Variants of a minibinder against the acetolactate synthase small subunit

The target is the small subunit of a bacterial acetolactate synthase.

Target sequence: MNVTQLSVFLENKPGRLQNILRILYENNINITALTISETQEYGVLRMIVNDPDKAQQALKGDNITSRMTDVLAIEIDDKPGSLFKVIEAFSKRGMNIEYMYAFPGKNEHKCVMIFRFENIEAAKNILATEGYTIVKKIDLIGE

Starting binder sequence: SRAEELTELFKLHADNIFEQLPKSIQNQIRGEFEALKAKLFAGAETIEDAVEAYKELMALLEKYQ

Structure prediction before any mutation:
Amino acid sequence: MNVTQLSVFLENKPGRLQNILRILYENNINITALTISETQEYGVLRMIVNDPDKAQQALKGDNITSRMTDVLAIEIDDKPGSLFKVIEAFSKRGMNIEYMYAFPGKNEHKCVMIFRFENIEAAKNILATEGYTIVKKIDLIGE
Amino acid sequence: SRAEELTELFKLHADNIFEQLPKSIQNQIRGEFEALKAKLFAGAETIEDAVEAYKELMALLEKYQ
Repeated sequence: MNVTQLSVFLENKPGRLQNILRILYENNINITALTISETQEYGVLRMIVNDPDKAQQALKGDNITSRMTDVLAIEIDDKPGSLFKVIEAFSKRGMNIEYMYAFPGKNEHKCVMIFRFENIEAAKNILATEGYTIVKKIDLIGE
Repeated sequence: SRAEELTELFKLHADNIFEQLPKSIQNQIRGEFEALKAKLFAGAETIEDAVEAYKELMALLEKYQ
């Protein structure tokens, strides 16, 4: 049920992101979602890819450092207030969200939110109580 | 946390650079490298702390490159 995120070390220099994307392209790795978090000098490229092991191995071959992180994918309505309600559900229970990012879902009226939690099992319980759909790995990236 | 995630990536990258040094250098400095890495990141609570810790650790490796 947990989704594997690949977190890639990124220097804030021209061409670094392009090189990472080229490596993934050359290895036929599909990117379902991504986001970048950065300081002035460094960043983290966070990705959901269809084959994280293959992606990590390809990046390692070019001395690009990455690690795998467990995240949750949640389907929400693509309308005003939907994200606020999810955040409110976690906030009122004192649950910290370390970060999140979104991408369009396959259903045109839905989007998929990726969430990173310190306590992923507690987060799953909250989602079940509130009636949110947790997107399984196979439904998100296939196979 | 975001600082914790970046800290782990910094450590992993520093390890990769260390492993590219000649084996004789690795054997010479492994204790110092591991001790400095542990010391610098023990108190890294902010992203800025982690960045500064990483820079100091990489400066050690540069002495032997």

All structures described here are generated by a model, and all effects on binding are predicted from them rather than measured.

(1) The binder mutation Leu6→Trp ranks better than the starting design and is carried forward. On helix 1, the leucine meets only target Val44, whereas tryptophan also reaches Ser37, Glu38, Thr39, Tyr42 and Gly43. This broader coverage by a flat ring appears to outweigh the contacts lost between binder Leu9 and target Arg67, and between binder Ile47 and target Thr39.

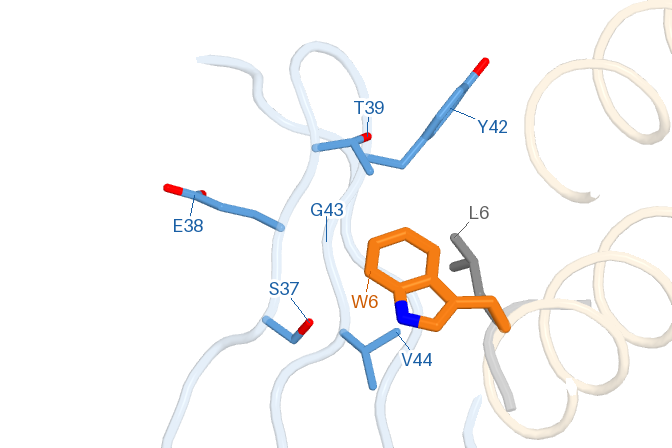
Binder Leu6→Trp, with the old side chain in gray, the new one in orange, and target Ser37, Glu38, Thr39, Tyr42, Gly43 and Val44 in blue. In every panel, a dashed line is a polar contact in that particular model; the text follows the consensus of the predictions, so the two can differ.

(2) With Glu8→Trp and Tyr54→Trp, computed binding falls far below that of the best design so far. Binder position 8 still touches target Arg67. On helix 3, Trp54 gains a hydrogen bond to target Tyr42 but gives up the tyrosine's contact with target Phe9. Losing that aromatic partner may be costly, although the two mutations are not tested separately.

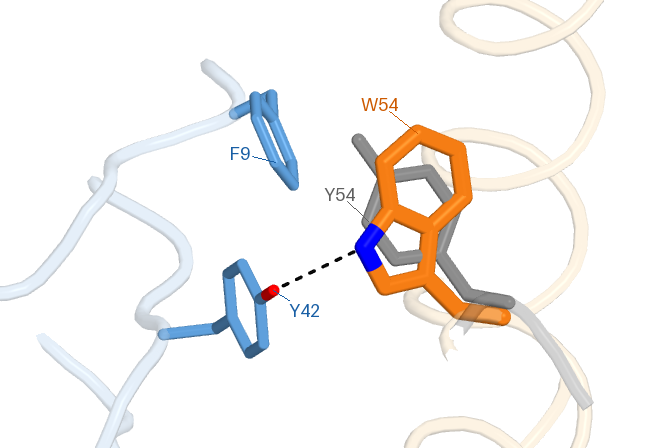
Binder Tyr54→Trp beside target Phe9 and Tyr42.

(3) The design carrying Glu5→Phe is far less likely to bind, by the model. The glutamate, on helix 1, forms a hydrogen bond to target Ser7 and a salt bridge with target Arg46. Phenylalanine can supply neither, a plausible cause, but the model yields no reliable arrangement in which to examine its contacts.

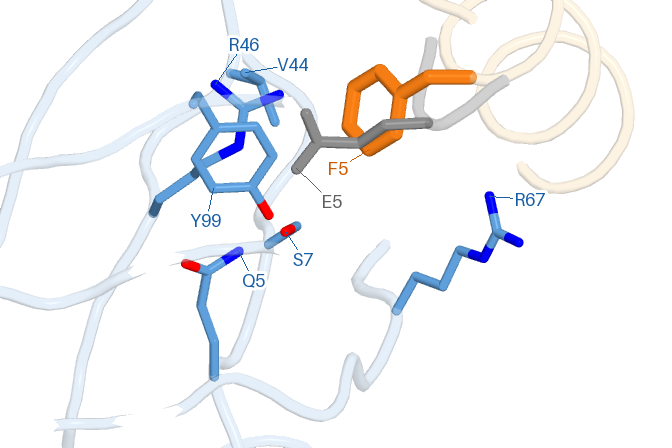
Binder Glu5→Phe near target Ser7, Val44, Arg46 and Tyr99.

(4) Combining His13→Met with Tyr54→Phe gives a design that ranks far worse. Beforehand, binder His13 touches target Phe9 and hydrogen-bonds to Thr65, while binder Tyr54 lies against target Phe9 and Tyr42. Both replacements remove polar groups, but the mutant cannot be placed with confidence, and neither can be blamed alone.

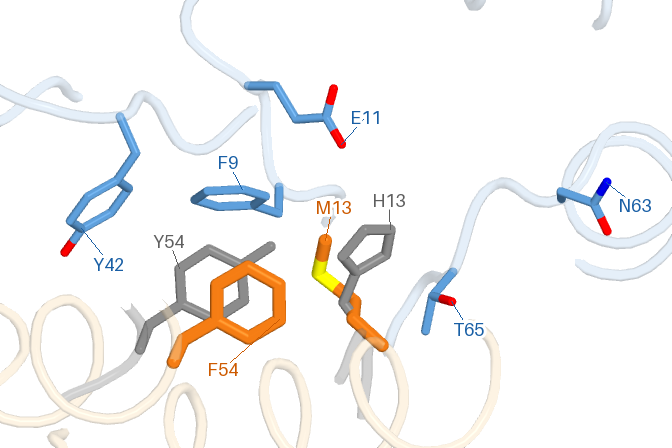
Binder His13→Met and Tyr54→Phe with target Phe9, Tyr42 and Thr65.

(5) Ser1→Asn and Arg2→Glu together raise predicted affinity, and both are kept. Binder position 1 only grazes target Glu98 before and after. Arg2 likewise does little, whereas Glu2 forms a salt bridge with target Arg46, hydrogen-bonds to Ser37 and rests against Tyr99; binder Glu5 meanwhile loses touch with target Val44. An acid plausibly suits the neighborhood of Arg46 better than a base, though the gain belongs to the pair.

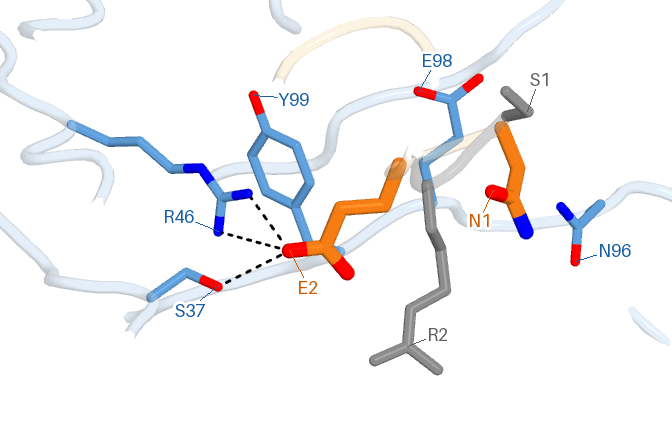
Binder Ser1→Asn and Arg2→Glu near target Ser37, Arg46, Glu98 and Tyr99.

(6) After Leu9→Tyr, the design is predicted to bind far worse. The leucine on helix 1 sits among target Ser7, Val8, Phe9, Val44, Ser66 and Arg67, at the center of the site. A longer, rigid ring may not fit there, although no dependable model of the mutant complex is available to show this.

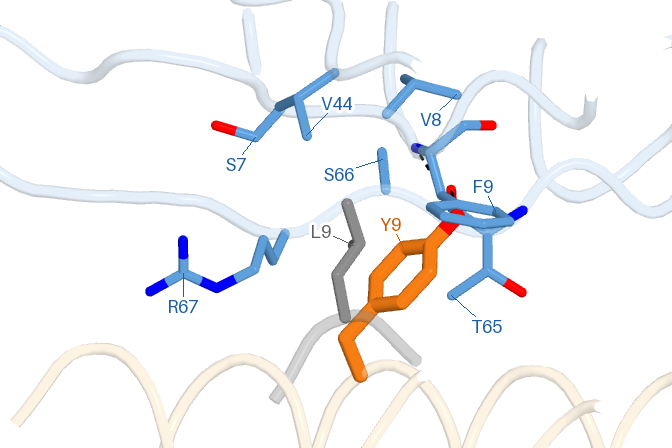
Binder Leu9→Tyr among target Ser7, Val8, Phe9, Val44, Ser66 and Arg67.

(7) Computed binding goes down with Trp6→Leu and Tyr54→Phe. Binder Phe54 still meets target Phe9 and Tyr42, but Leu6 reaches only target Val44. Binder Glu2 and Glu5 also lose hydrogen bonds to target Ser37 and Ser7, respectively, although Glu5 gains a salt bridge with target Arg116. Together with the first design, this points to the smaller side chain at position 6 as a likely contributor.

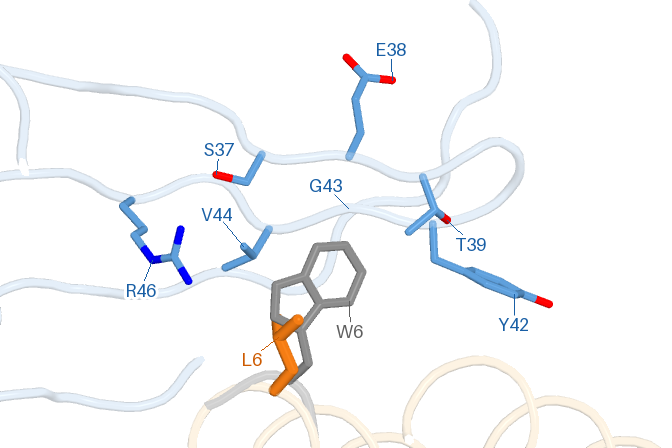
Binder Trp6→Leu facing target Ser37, Glu38, Thr39, Tyr42 and Val44.

(8) Glu5→Tyr lowers predicted affinity sharply. The tyrosine keeps a hydrogen bond to target Ser7 and leans on Arg46, but the salt bridge and the hydrogen bond to target Tyr99 disappear. Nearby, binder Glu2 loses its hold on target Ser37 and Tyr99. As with phenylalanine, a neutral ring seems a poor substitute for the carboxylate, even when it carries a hydroxyl.

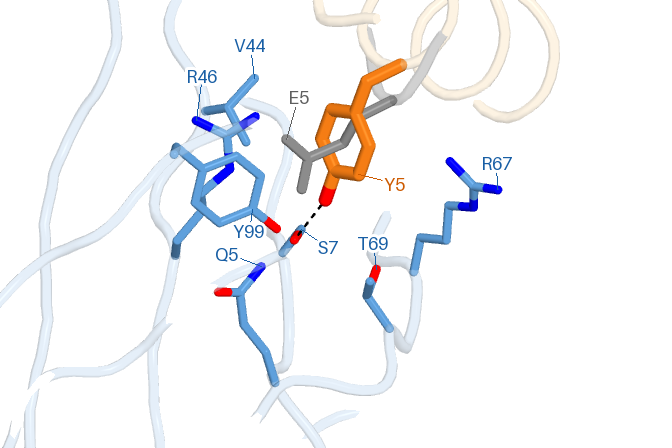
Binder Glu5→Tyr with target Ser7, Arg46 and Tyr99.

(9) The design with both Glu5→Tyr and Trp6→Leu ranks far worse than the best design so far. Tyr5 hydrogen-bonds to target Ser7 and the Arg67 backbone and extends to Met68, Thr69 and Arg116, while Leu6 scarcely reaches the target. Binder Glu2 pairs with target Arg116 but also approaches the like-charged Glu98. The new contacts apparently cannot replace the Glu5 salt bridge and the ring at position 6.

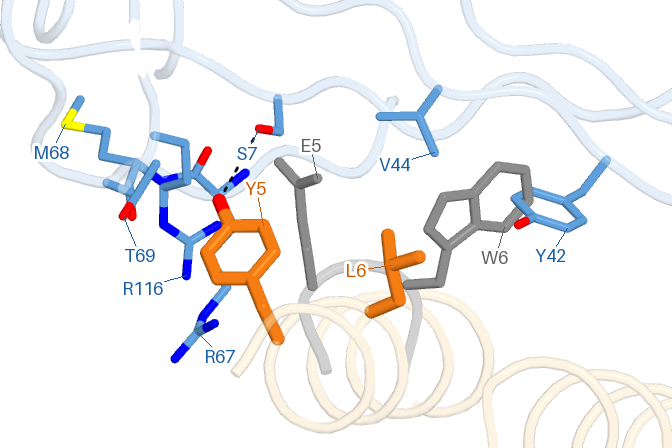
Binder Glu5→Tyr and Trp6→Leu with target Ser7, Tyr42, Val44, Arg67 and Arg116.

(10) With Trp6→Met and Leu9→Asn, the model finds binding much less likely. It settles on no trustworthy placement, so the new contacts are unknown. Methionine lacks the broad ring that spans target Ser37 to Val44, and asparagine puts a polar amide where leucine meets target Phe9 and Val44. Either change could contribute.

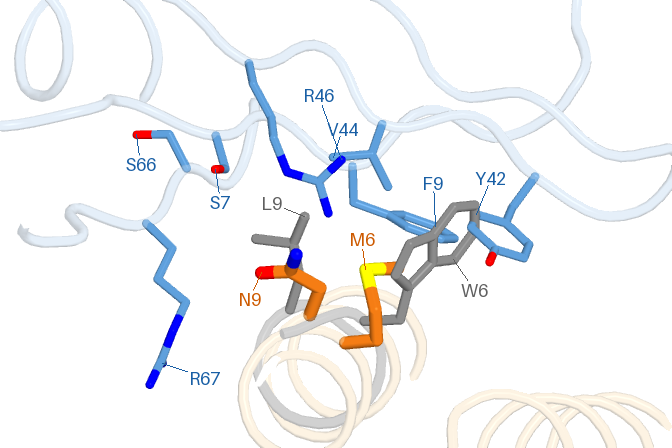
Binder Trp6→Met and Leu9→Asn near target Ser7, Phe9, Tyr42 and Val44.

(11) Glu2→Val paired with Ile47→Tyr is predicted to bind worse. On helix 3, Tyr47 turns a marginal contact with target Thr39 into a closer one with a hydrogen bond. Val2, however, has no lasting contact, so its predecessor's salt bridge with target Arg46 is gone, and binder Glu5 loses its hydrogen bonds to target Ser7 and Tyr99. The damage to this polar network probably exceeds any gain at the target loop.

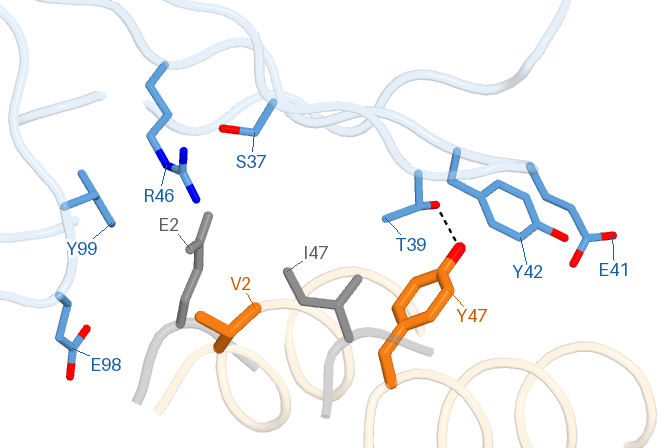
Binder Glu2→Val and Ile47→Tyr with target Ser37, Thr39, Arg46 and Tyr99.

(12) For Leu12→Arg, predicted affinity is lower. The leucine on helix 1 touches target Thr65; arginine keeps that contact, reaches Arg67 and hydrogen-bonds to the Ser66 backbone. It also sets a positive charge beside target Arg67, and the repulsion may cost more than the added contacts return.

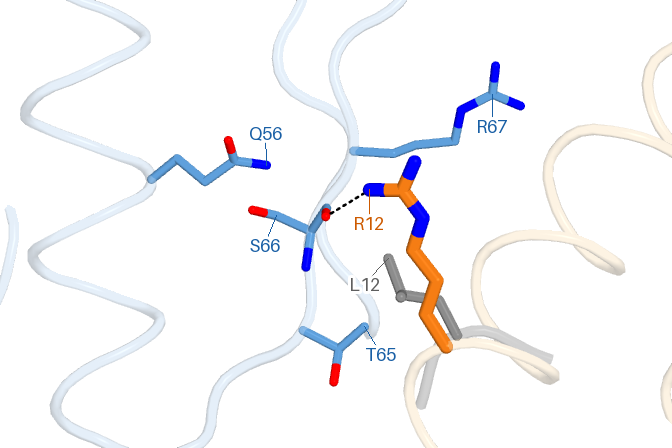
Binder Leu12→Arg beside target Thr65, Ser66 and Arg67.

(13) Leu9→Ser and Ile47→Leu send computed binding steeply down. The binder adopts a different placement, in which Ser9 touches and hydrogen-bonds to target Arg67 alone and Leu47 meets target Tyr42. Serine may be too small and polar to hold leucine's central position, though its effect is not isolated here.

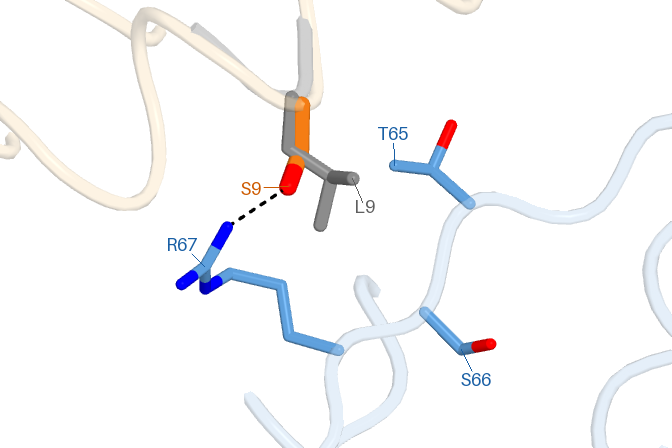
Binder Leu9→Ser near target Thr65, Ser66 and Arg67, with the old binder superimposed on the new placement.

(14) A design combining Gln20→Leu and Tyr54→Arg ranks far worse. Leu20, on helix 1, still touches target Asn63 but cannot make glutamine's hydrogen bond. Arg54 exchanges aromatic contact with target Phe9 and Tyr42 for a salt bridge with Glu41, and contacts shift around the start of binder helix 1. The result is consistent with a preference for a ring against Phe9, although the lost hydrogen bond may also matter.

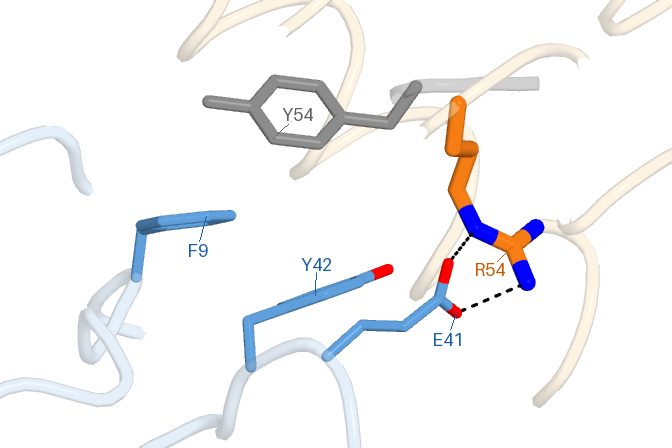
Binder Tyr54→Arg with target Phe9, Glu41 and Tyr42.

(15) With Asn1→Ser and Trp6→Tyr, computed binding goes up, and this becomes the best design so far. The restored Ser1 makes a backbone hydrogen bond to target Glu98. Tyr6 covers less of the target than tryptophan but hydrogen-bonds to the Ser37 side chain and the backbone of Ser37 and Glu38, while binder Glu2 releases Ser37. A ring tipped with a hydroxyl seems well suited to this strand, though either mutation may contribute to the gain.

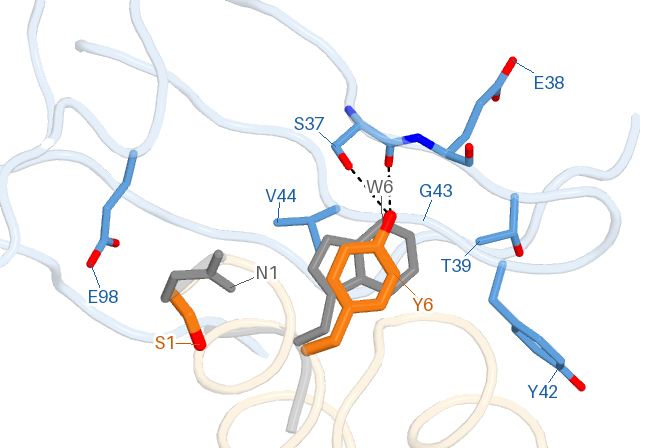
Binder Asn1→Ser and Trp6→Tyr with target Ser37, Glu38, Gly43, Val44 and Glu98.

(16) Glu5→Tyr together with His13→Val is predicted to bind far worse. The mutations remove the carboxylate that engages target Ser7, Arg46 and Tyr99 and the imidazole that meets target Phe9 and Thr65. The modelled complex is too uncertain to interpret. Since Glu5→Tyr alone is very damaging in the eighth design, this result says little about valine.

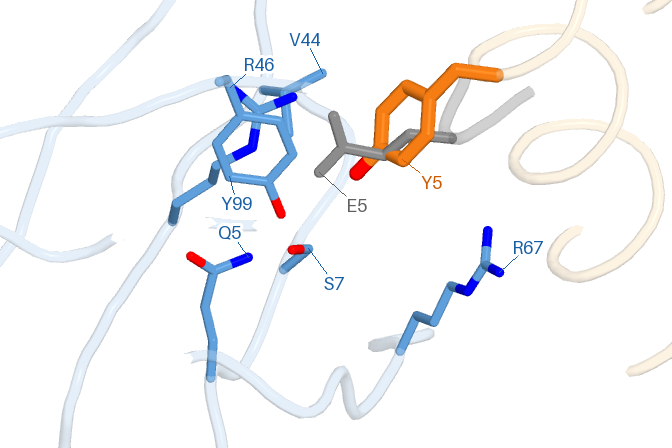
Binder Glu5→Tyr among target Ser7, Val44, Arg46 and Tyr99.

(17) The mutation Lys55→Glu makes binding less likely, by the model. On helix 3, the lysine forms a salt bridge with target Glu41 and lies along Tyr42. Glutamate adds a hydrogen bond to Tyr42 but brings a negative charge close to Glu41, and this switch from attraction to repulsion probably explains the decline.

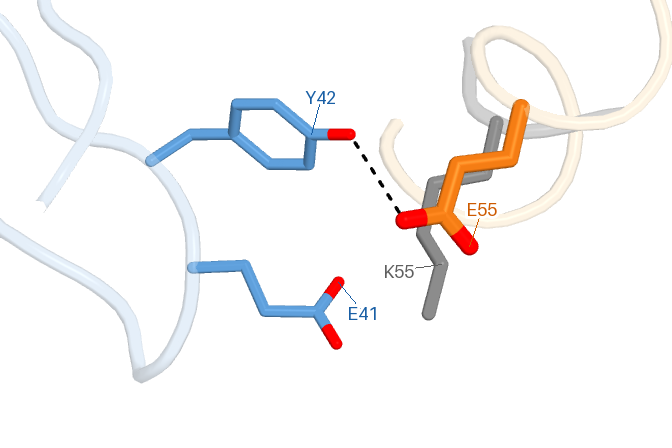
Binder Lys55→Glu beside target Glu41 and Tyr42.

The best design overall is the fifteenth, which differs from the start by Arg2→Glu and Leu6→Tyr. It ranks far better than the starting design, and its interface is predicted with confidence.

Final binder sequence: SEAEEYTELFKLHADNIFEQLPKSIQNQIRGEFEALKAKLFAGAETIEDAVEAYKELMALLEKYQ

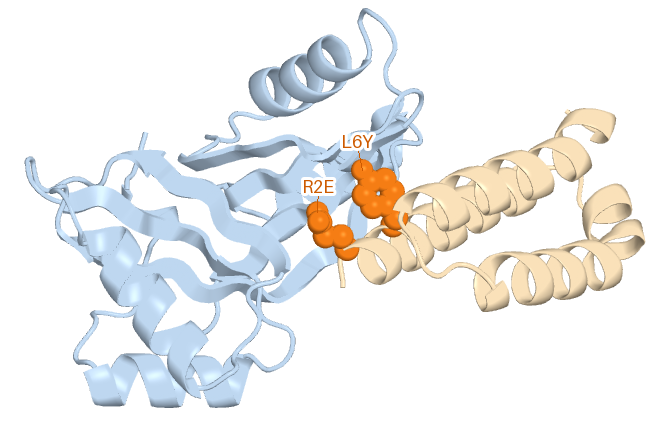
The whole final complex, with the target in pale blue, the binder in pale orange, and the side chains that differ from the start as orange spheres.

Against this target, the predictions favor a helix laid across the target's strands, with binder positions 2, 5, 6 and 9 carrying much of the interface. They favor glutamates at 2 and 5 facing target Arg46, the evidence being firmest for position 5. Position 6 does best with a large aromatic side chain reaching from target Val44 to Ser37, in the best design a tyrosine that also forms hydrogen bonds. Position 9 favors a medium-sized, nonpolar leucine against target Phe9 and Val44.

Further along, the predictions favor a positive charge at binder position 55, opposite target Glu41. They also support keeping binder His13 against target Phe9 and Thr65, and binder Tyr54 against target Phe9 and Tyr42, although these are changed only alongside other mutations. The choices to avoid are aromatic rings at position 5, bulky or small polar side chains at 9, and like charges beside target Arg67 or Glu41. In these models, added contacts do not make up for a lost salt bridge at position 2, 5 or 55.